# Mutating a minibinder against an ArnR1-like winged helix protein

The target is an ArnR1-like winged helix-turn-helix domain-containing protein from a Candidatus Bathyarchaeota archaeon, possibly just one domain of it. The site is mostly helical.

Target sequence: MTRRTRAEVILNILTLASNGVTKTRLMYHCNMNYMHFNRYLKELLEAELIQELKTNSAEGIIRKYKTTEKGMQLVEILRKAKEYINI

Starting 92-residue binder: SFRRKVEGMVNFFKQNIDFLTEDANEKKALQDTQILVLDVVFGDDDDEDEEAEDPAEAARRLRRIRRVFRRAAPRFSARVLRVVEELLEELQ

A model of the two together, with the target as the first chain:
């Protein structure tokens, strides 16, 4: 059982959400169960690293999650850190 | 629980997709279908519903999952359809 680091998980989520993505599509591509994913998503929302976007459509409200400018700055910091050390 | 069984089914397809098919279009169809299945079960923003394993609700969600697969069925080979049916029966 290989455990990903918190930094690896956060980097993956913020990268995948950079252009906006629905919750279930993000969860699918992050390869984690609902409980763990939902916990990370709540933390990222509270830290304002990701934001919820609501759009109206003929079929109702579509909720997407998109990495904020602050979140993209963290992505760049984490990518740069990986160039020097294992995180 | 029903939610865990659905997650197990999705993980099975992720882990075995390359063994089930070599067709890129069929792989995409499976991915699209699994995302829709997760939306049926986890699309609501109910944070504390893990303990609410109402059999009637599970039955309703299973019927919706079967509908999702039925609509996607023309995109699948006979081999993949047999695996789908086996996994869906395990959710009952």
């Amino acid at each position: 059982m290989t455990r990903r680091t918190r930094a690896e998980v956060i980097l993956n989520i913020l990268t995948l959400a950079s252009n906006g993505v629905t919750k279930t599509r993000l969860m699918y591509h992050c390869n984690m169960n609902y409980m763990h994913f939902n916990r990370y998503l709540k933390e990222l929302l509270e830290a304002e690293l990701i934001q919820e976007l609501k759009t109206n459509s003929a079929e109702g409200i579509i909720r997407k999650y998109k990495t904020t400018e602050k979140g993209m700055q963290l992505v760049e910091i984490l990518r740069k850190a990986k160039e020097y050390i294992n995180i | 629980s029903f939610r865990r069984k659905v997650e197990g089914m999705v993980n099975f397809f992720k882990q075995n997709i390359d063994f089930l098919t070599e067709d890129a279009n069929e792989k995409k169809a499976l991915q699209d279908t699994q995302i829709l299945v997760l939306d049926v079960v986890f699309g609501d923003d109910d944070d504390e519903d893990e303990e609410a394993e109402d059999p009637a609700e599970a039955a309703r969600r299973l019927r919706r999952i079967r509908r999702v697969f039925r609509r996607a069925a023309p995109r699948f080979s006979a081999r993949v359809l047999r695996v789908v049916e086996e996994l869906l029966e395990e959710l009952q």

Initially, binder helices 1 and 2 surround target Tyr28 with Val10, Lys14, Gln31, Gln34, Ile35 and Leu38, while binder Phe42 rests against target Met27 and Tyr34.

All structures and binding effects here are predictions, and experiments might disagree. Each candidate is built from, and compared with, the incumbent, the best design so far.

## K14R + I35L + D47A

Binder Lys14 lies against target Tyr28, hydrogen-bonding to its backbone and to Asn31. Binder Ile35 contacts target Arg25 and Tyr28, and Asp47 grazes target Tyr34. The predicted consequence is greatly weakened binding. No reliable pose emerges, so contacts cannot identify the cause.

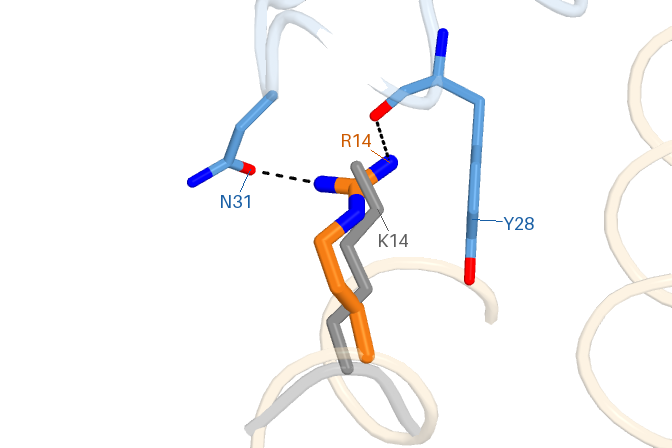
K14R near target Tyr28 and Asn31, with the old side chain gray, the new one orange and target residues blue. Throughout, dashed lines are the polar contacts of just the one model drawn; the description keeps to bonds found in a majority of the models.

## Q31E + D47G

Binder Gln31 leans on target Tyr28, and loop residue Asp47 grazes target Tyr34. Against the target, this candidate is predicted to perform better, and it becomes the incumbent.

Glu31 adds contact with target His29, and the Gly47 backbone hydrogen-bonds to target Tyr34, perhaps helped by glycine's flexibility. The gain comes despite binder Lys28 nearing the like-charged target Arg25.

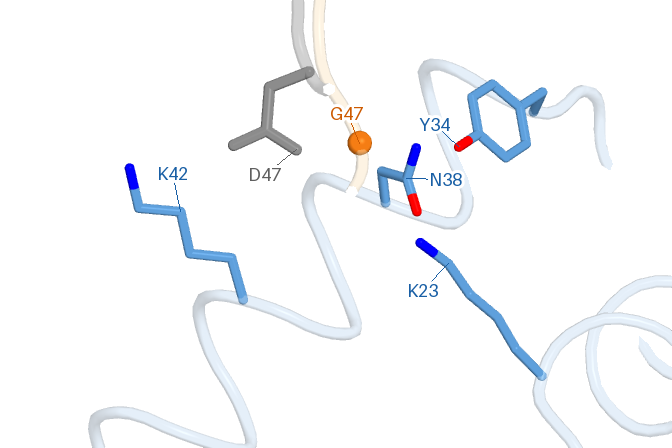
D47G with target Lys23, Tyr34, Asn38 and Lys42.

## F19E + G43Y

Binder Phe19 has no lasting target contact, and Gly43 brushes target Thr24. If you make these mutations, predicted binding falls steeply. No dependable pose remains. A charge replacing Phe19 might destabilize the binder's own fold, but neither mutation is isolated.

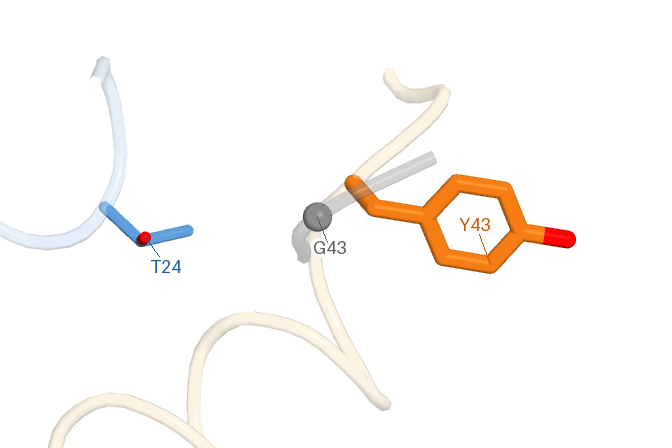
G43Y beside target Thr24.

## D32E + Q34L

Binder Asp32 just reaches target Arg25, and Gln34 contacts target Tyr28. The candidate is expected to bind more avidly than the incumbent, and replaces it.

Glu32 forms a salt bridge with target Arg25, plausibly through its longer reach, and Leu34 offers the target's Tyr28 ring a nonpolar neighbor. Binder Lys28 no longer sits close to target Arg25, while Glu31 leaves target His29.

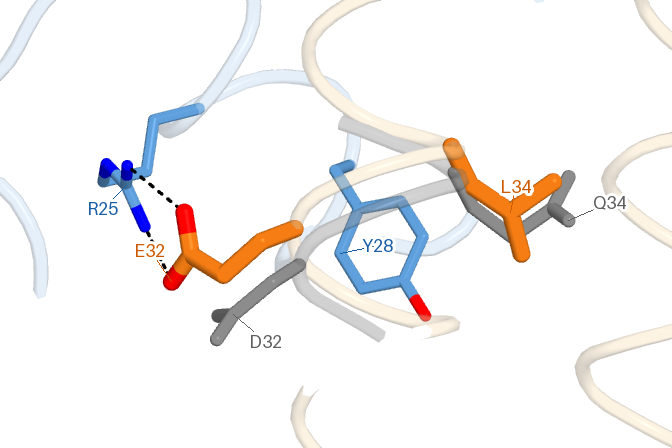
D32E + Q34L with target Arg25 and Tyr28.

## E7Q + E53D

Binder Glu7, in helix 1, touches target Asn33 and hydrogen-bonds to the target's Tyr34 backbone. Binder Glu53 makes no steady contact. Set against the incumbent, the candidate binds more weakly in prediction.

Gln7 only skims the target, and both it and Gly47 lack hydrogen bonds to target Tyr34, which may explain the decline.

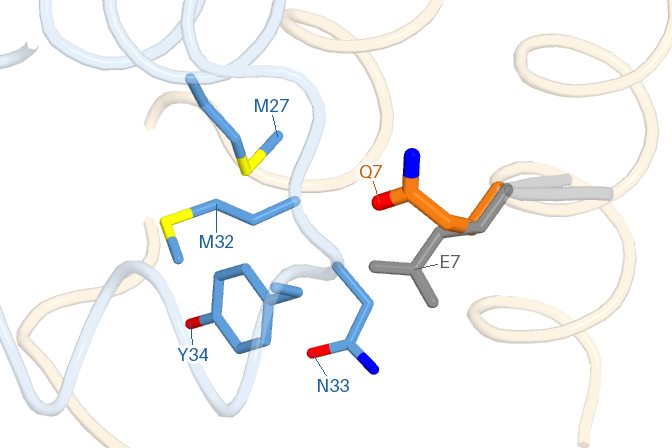
E7Q with target Met27, Met32, Asn33 and Tyr34.

## R3E + I35L

Binder Arg3 grazes target Tyr34, and Ile35 sits against target Arg25 and Tyr28. In this candidate, predicted recognition of the target is far poorer.

Glu3 loses contact. Leu35 keeps both partners, but the bridge from Glu32 to target Arg25 disappears. Leucine's different branching may disturb that arginine, though the charge reversal could also matter.

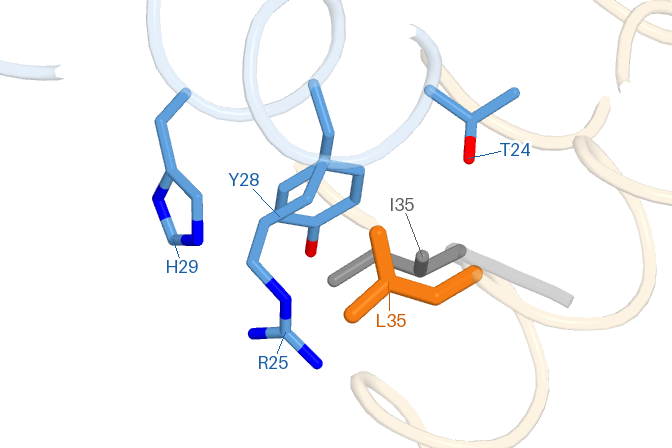
I35L with target Thr24, Arg25, Tyr28 and His29.

## E31K + L34K

Binder Glu31 and Leu34 both flank target Tyr28. The computed consequence is much weaker binding, with no trustworthy pose. Two lysines probably suit this patch poorly, removing nonpolar cover and adding positive charge near target Arg25.

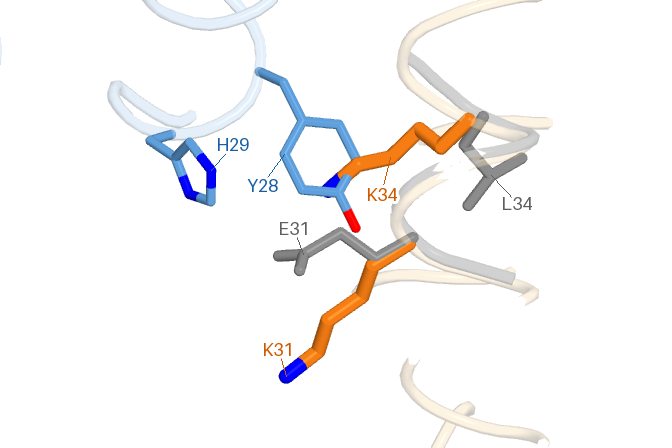
E31K + L34K overlaid on the earlier pose, with target Tyr28 and His29.

## E7K + E32F + E48L

Binder Glu7 contacts target Asn33 and Tyr34, Glu32 pairs with target Arg25, and Glu48 brushes target Asn38. Against the target, the modelled candidate performs far worse than the incumbent.

The pose shifts. Lys7 bonds to the target backbone at Cys30 and Met32, Leu48 meets target Lys42, and Phe32 finds no steady partner. Removing three acids probably costs attraction to this basic site.

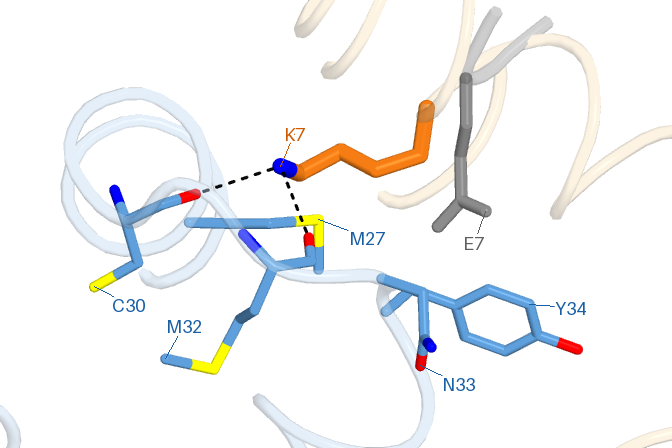
E7K with target Met27, Cys30, Met32, Asn33 and Tyr34.

## I35F + F42S

In binder helix 2, Ile35 contacts target Arg25 and Tyr28, and Phe42 covers target Met27 and Tyr34. If you make both mutations, predicted binding drops sharply. No reliable pose is found, so crowding at 35 and lost packing at 42 remain guesses.

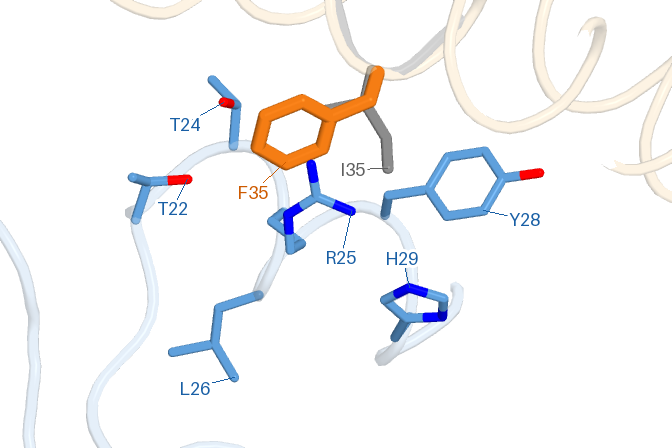
I35F overlaid on the earlier pose, near target Thr24, Arg25 and Tyr28.

## E7F + D46E

Binder Glu7 bonds to the target's Tyr34 backbone, and Asp46 forms a salt bridge with target Arg63. The candidate is expected to bind less avidly than the incumbent.

Phe7 spreads over target Met27, Met32, Asn33 and Tyr34, but Glu46 disengages and Gly47 loses its hydrogen bond. Extra packing apparently fails to repay the lost polar contacts.

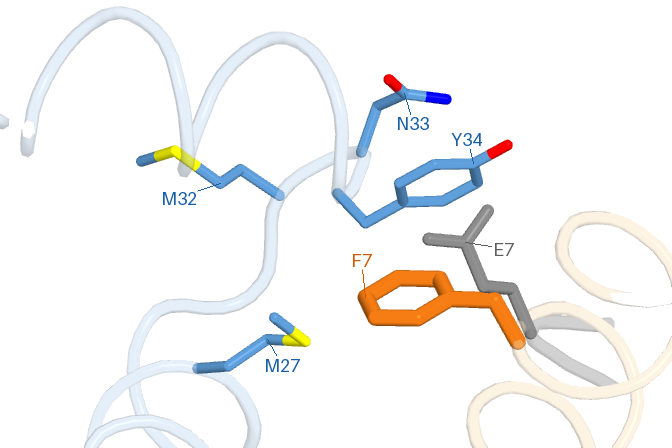
E7F with target Met27, Met32, Asn33 and Tyr34.

## K14A + F42M

Binder Lys14 hydrogen-bonds to target Tyr28 and Asn31, and Phe42 covers target Met27 and Tyr34. Versus the incumbent, the candidate's predicted binding is far weaker.

Ala14 still touches target Tyr28 but loses both bonds, while Met42 keeps both partners. The missing bonds, the missing aromatic ring or both could be responsible.

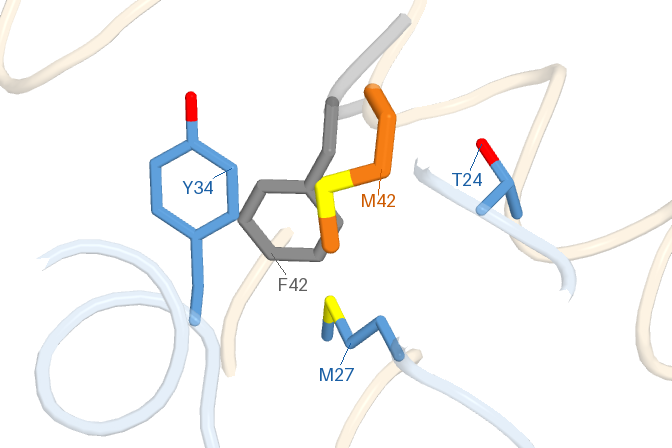
F42M with target Thr24, Met27 and Tyr34.

## R3K + E7Q + G43Y

Binder Arg3 grazes target Tyr34, Glu7 bonds to that residue's backbone, and Gly43 brushes target Thr24. In this candidate, predicted recognition is better, and all three mutations carry forward.

Lys3 settles against target Tyr34, and Gln7 bonds to the target backbone at both Met32 and Tyr34, as an amide can both donate and accept. Tyr43 touches only lightly. Binder Glu31 and the Phe42 backbone gain hydrogen bonds to target His29 and Lys23, respectively. E7Q and G43Y each appear in an earlier losing candidate, so accompanying mutations seem to matter.

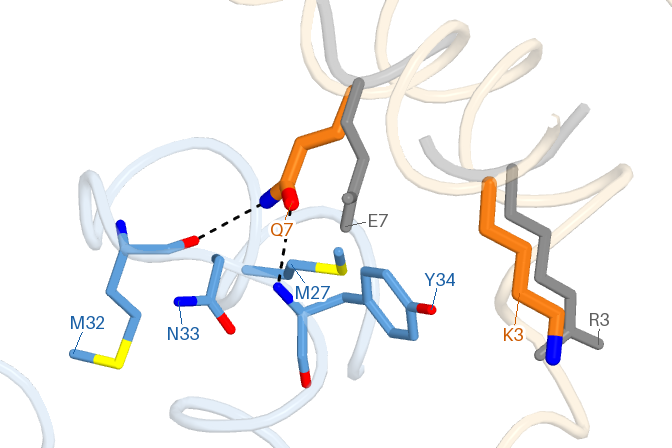
R3K + E7Q with target Met27, Met32, Asn33 and Tyr34.

## D39Q + F42Y + D49E

Binder Asp39 hydrogen-bonds to target Thr24, Phe42 covers target Met27 and Tyr34, and Asp49 pairs with target Arg39. The predicted consequence is severely weakened binding. Without a credible pose, contacts offer no explanation.

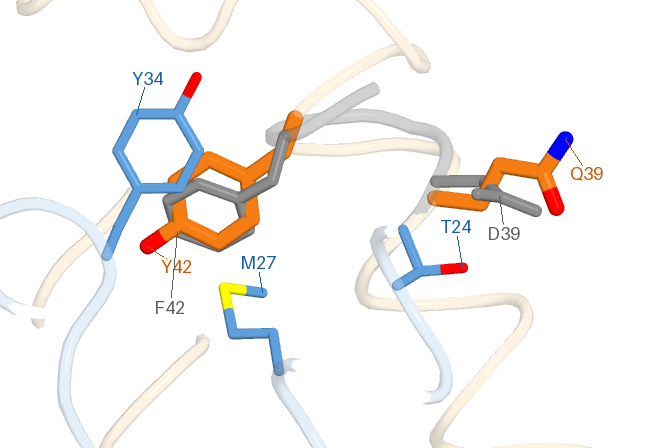
D39Q + F42Y with target Thr24, Met27 and Tyr34.

## E31Q + L81I

Binder Glu31 touches target Tyr28 and hydrogen-bonds to target His29, while Leu81, in helix 4, has no steady target contact. Against the target, predicted performance is on par with the incumbent, which stays.

Gln31 keeps the packing without the bond, suggesting that the charge and bond are dispensable. Ile81 remains out of contact.

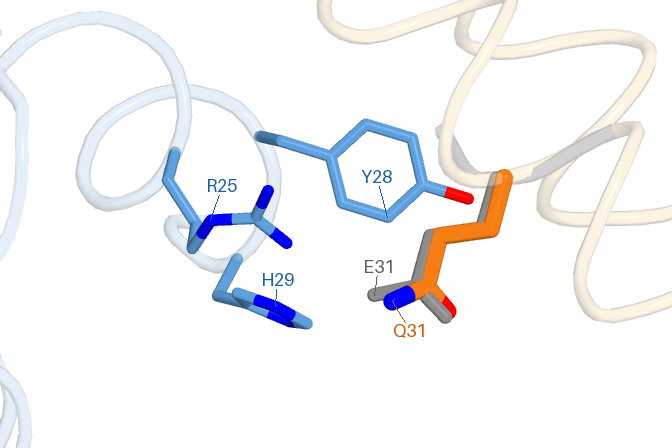
E31Q with target Arg25, Tyr28 and His29.

## F42I + E48D

Binder Phe42 contacts target Lys23, Met27 and Tyr34, and Glu48 engages target Asn38, Arg39 and Lys42. If you make these mutations, computed binding goes far down.

Ile42 retains only target Met27, Asp48 retains only target Asn38, and binder Gln7 loses both hydrogen bonds. The smaller side chains probably cannot span the same partners.

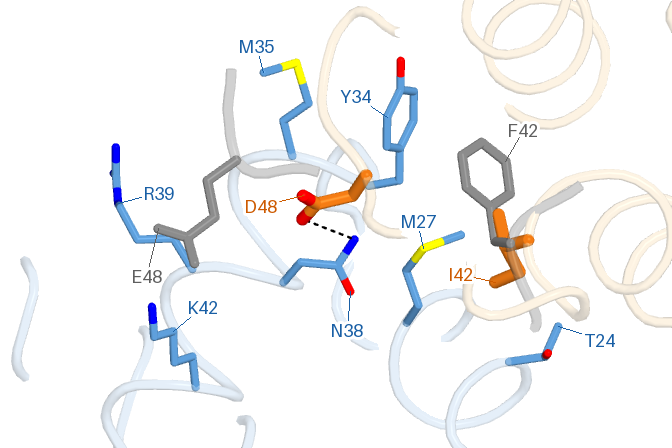
F42I + E48D near target Met27, Tyr34, Asn38, Arg39 and Lys42.

## I35L + F42Y

Binder Ile35 nestles among target Thr24, Arg25 and Tyr28, and Phe42 covers target Met27 and Tyr34. The candidate is expected to bind far less avidly than the incumbent. No convincing pose appears, hinting that at least one position needs a precise shape.

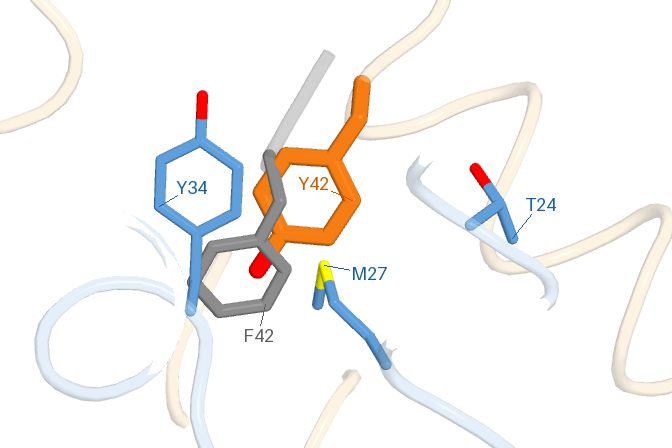
F42Y with target Thr24, Met27 and Tyr34.

## E31D + D46I

Binder Glu31 contacts target Tyr28 and His29, and Asp46 skims target Lys23 and Asn38. Compared with the incumbent, the candidate is predicted to bind more weakly.

Asp31 hydrogen-bonds to target Tyr28 instead of His29, Ile46 grazes target Lys23, and Gln7 loses its bond to target Met32. A shorter side chain at 31 or a less acidic loop may be the cause.

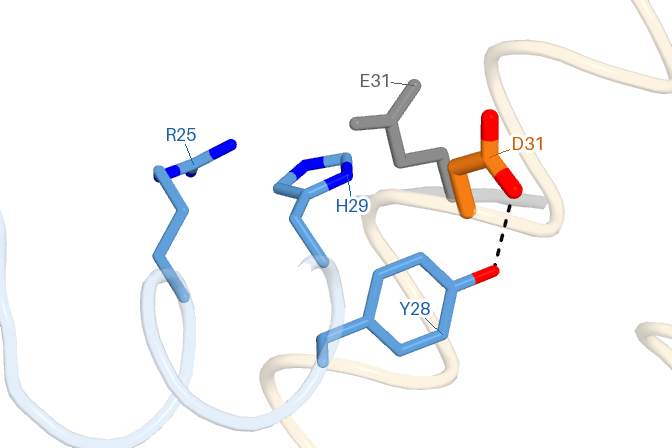
E31D with target Arg25, Tyr28 and His29.

## The resulting design

The best design carries R3K + E7Q + Q31E + D32E + Q34L + G43Y + D47G. It is predicted to bind far better than the start, with a confidently modelled interface.

Final sequence: SFKRKVQGMVNFFKQNIDFLTEDANEKKALEETLILVLDVVFYDDDGEDEEAEDPAEAARRLRRIRRVFRRAAPRFSARVLRVVEELLEELQ

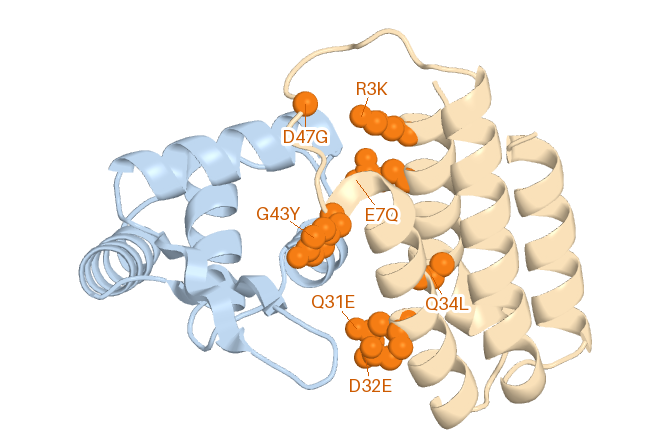
The final complex, with the target pale blue, the binder pale orange and side chains that differ from the start as orange spheres.

## What this target wants

The predictions favor nonpolar cover for target Tyr28 from binder Val10, Leu34, Ile35 and Leu38, with Lys14 supplying hydrogen bonds and Phe42 spanning target Met27 and Tyr34. Every candidate that replaces binder Lys14, Ile35 or Phe42 fares far worse, even with similar side chains, although none is changed alone.

Around this core, they favor acids facing the target's positive charges: binder Glu32, Asp44, Glu48 and Asp49 pair with target Arg25, Arg63, Lys42 and Arg39, respectively. Binder position 31 accepts glutamate or glutamine. Position 7 suits a side chain that bonds to the target's Tyr34 backbone, with glutamine favored alongside Lys3 and Tyr43.

They argue against paired lysines at binder positions 31 and 34, a charge in place of Phe19, and trading polar contacts for hydrophobic bulk, though each warning rests on combined mutations.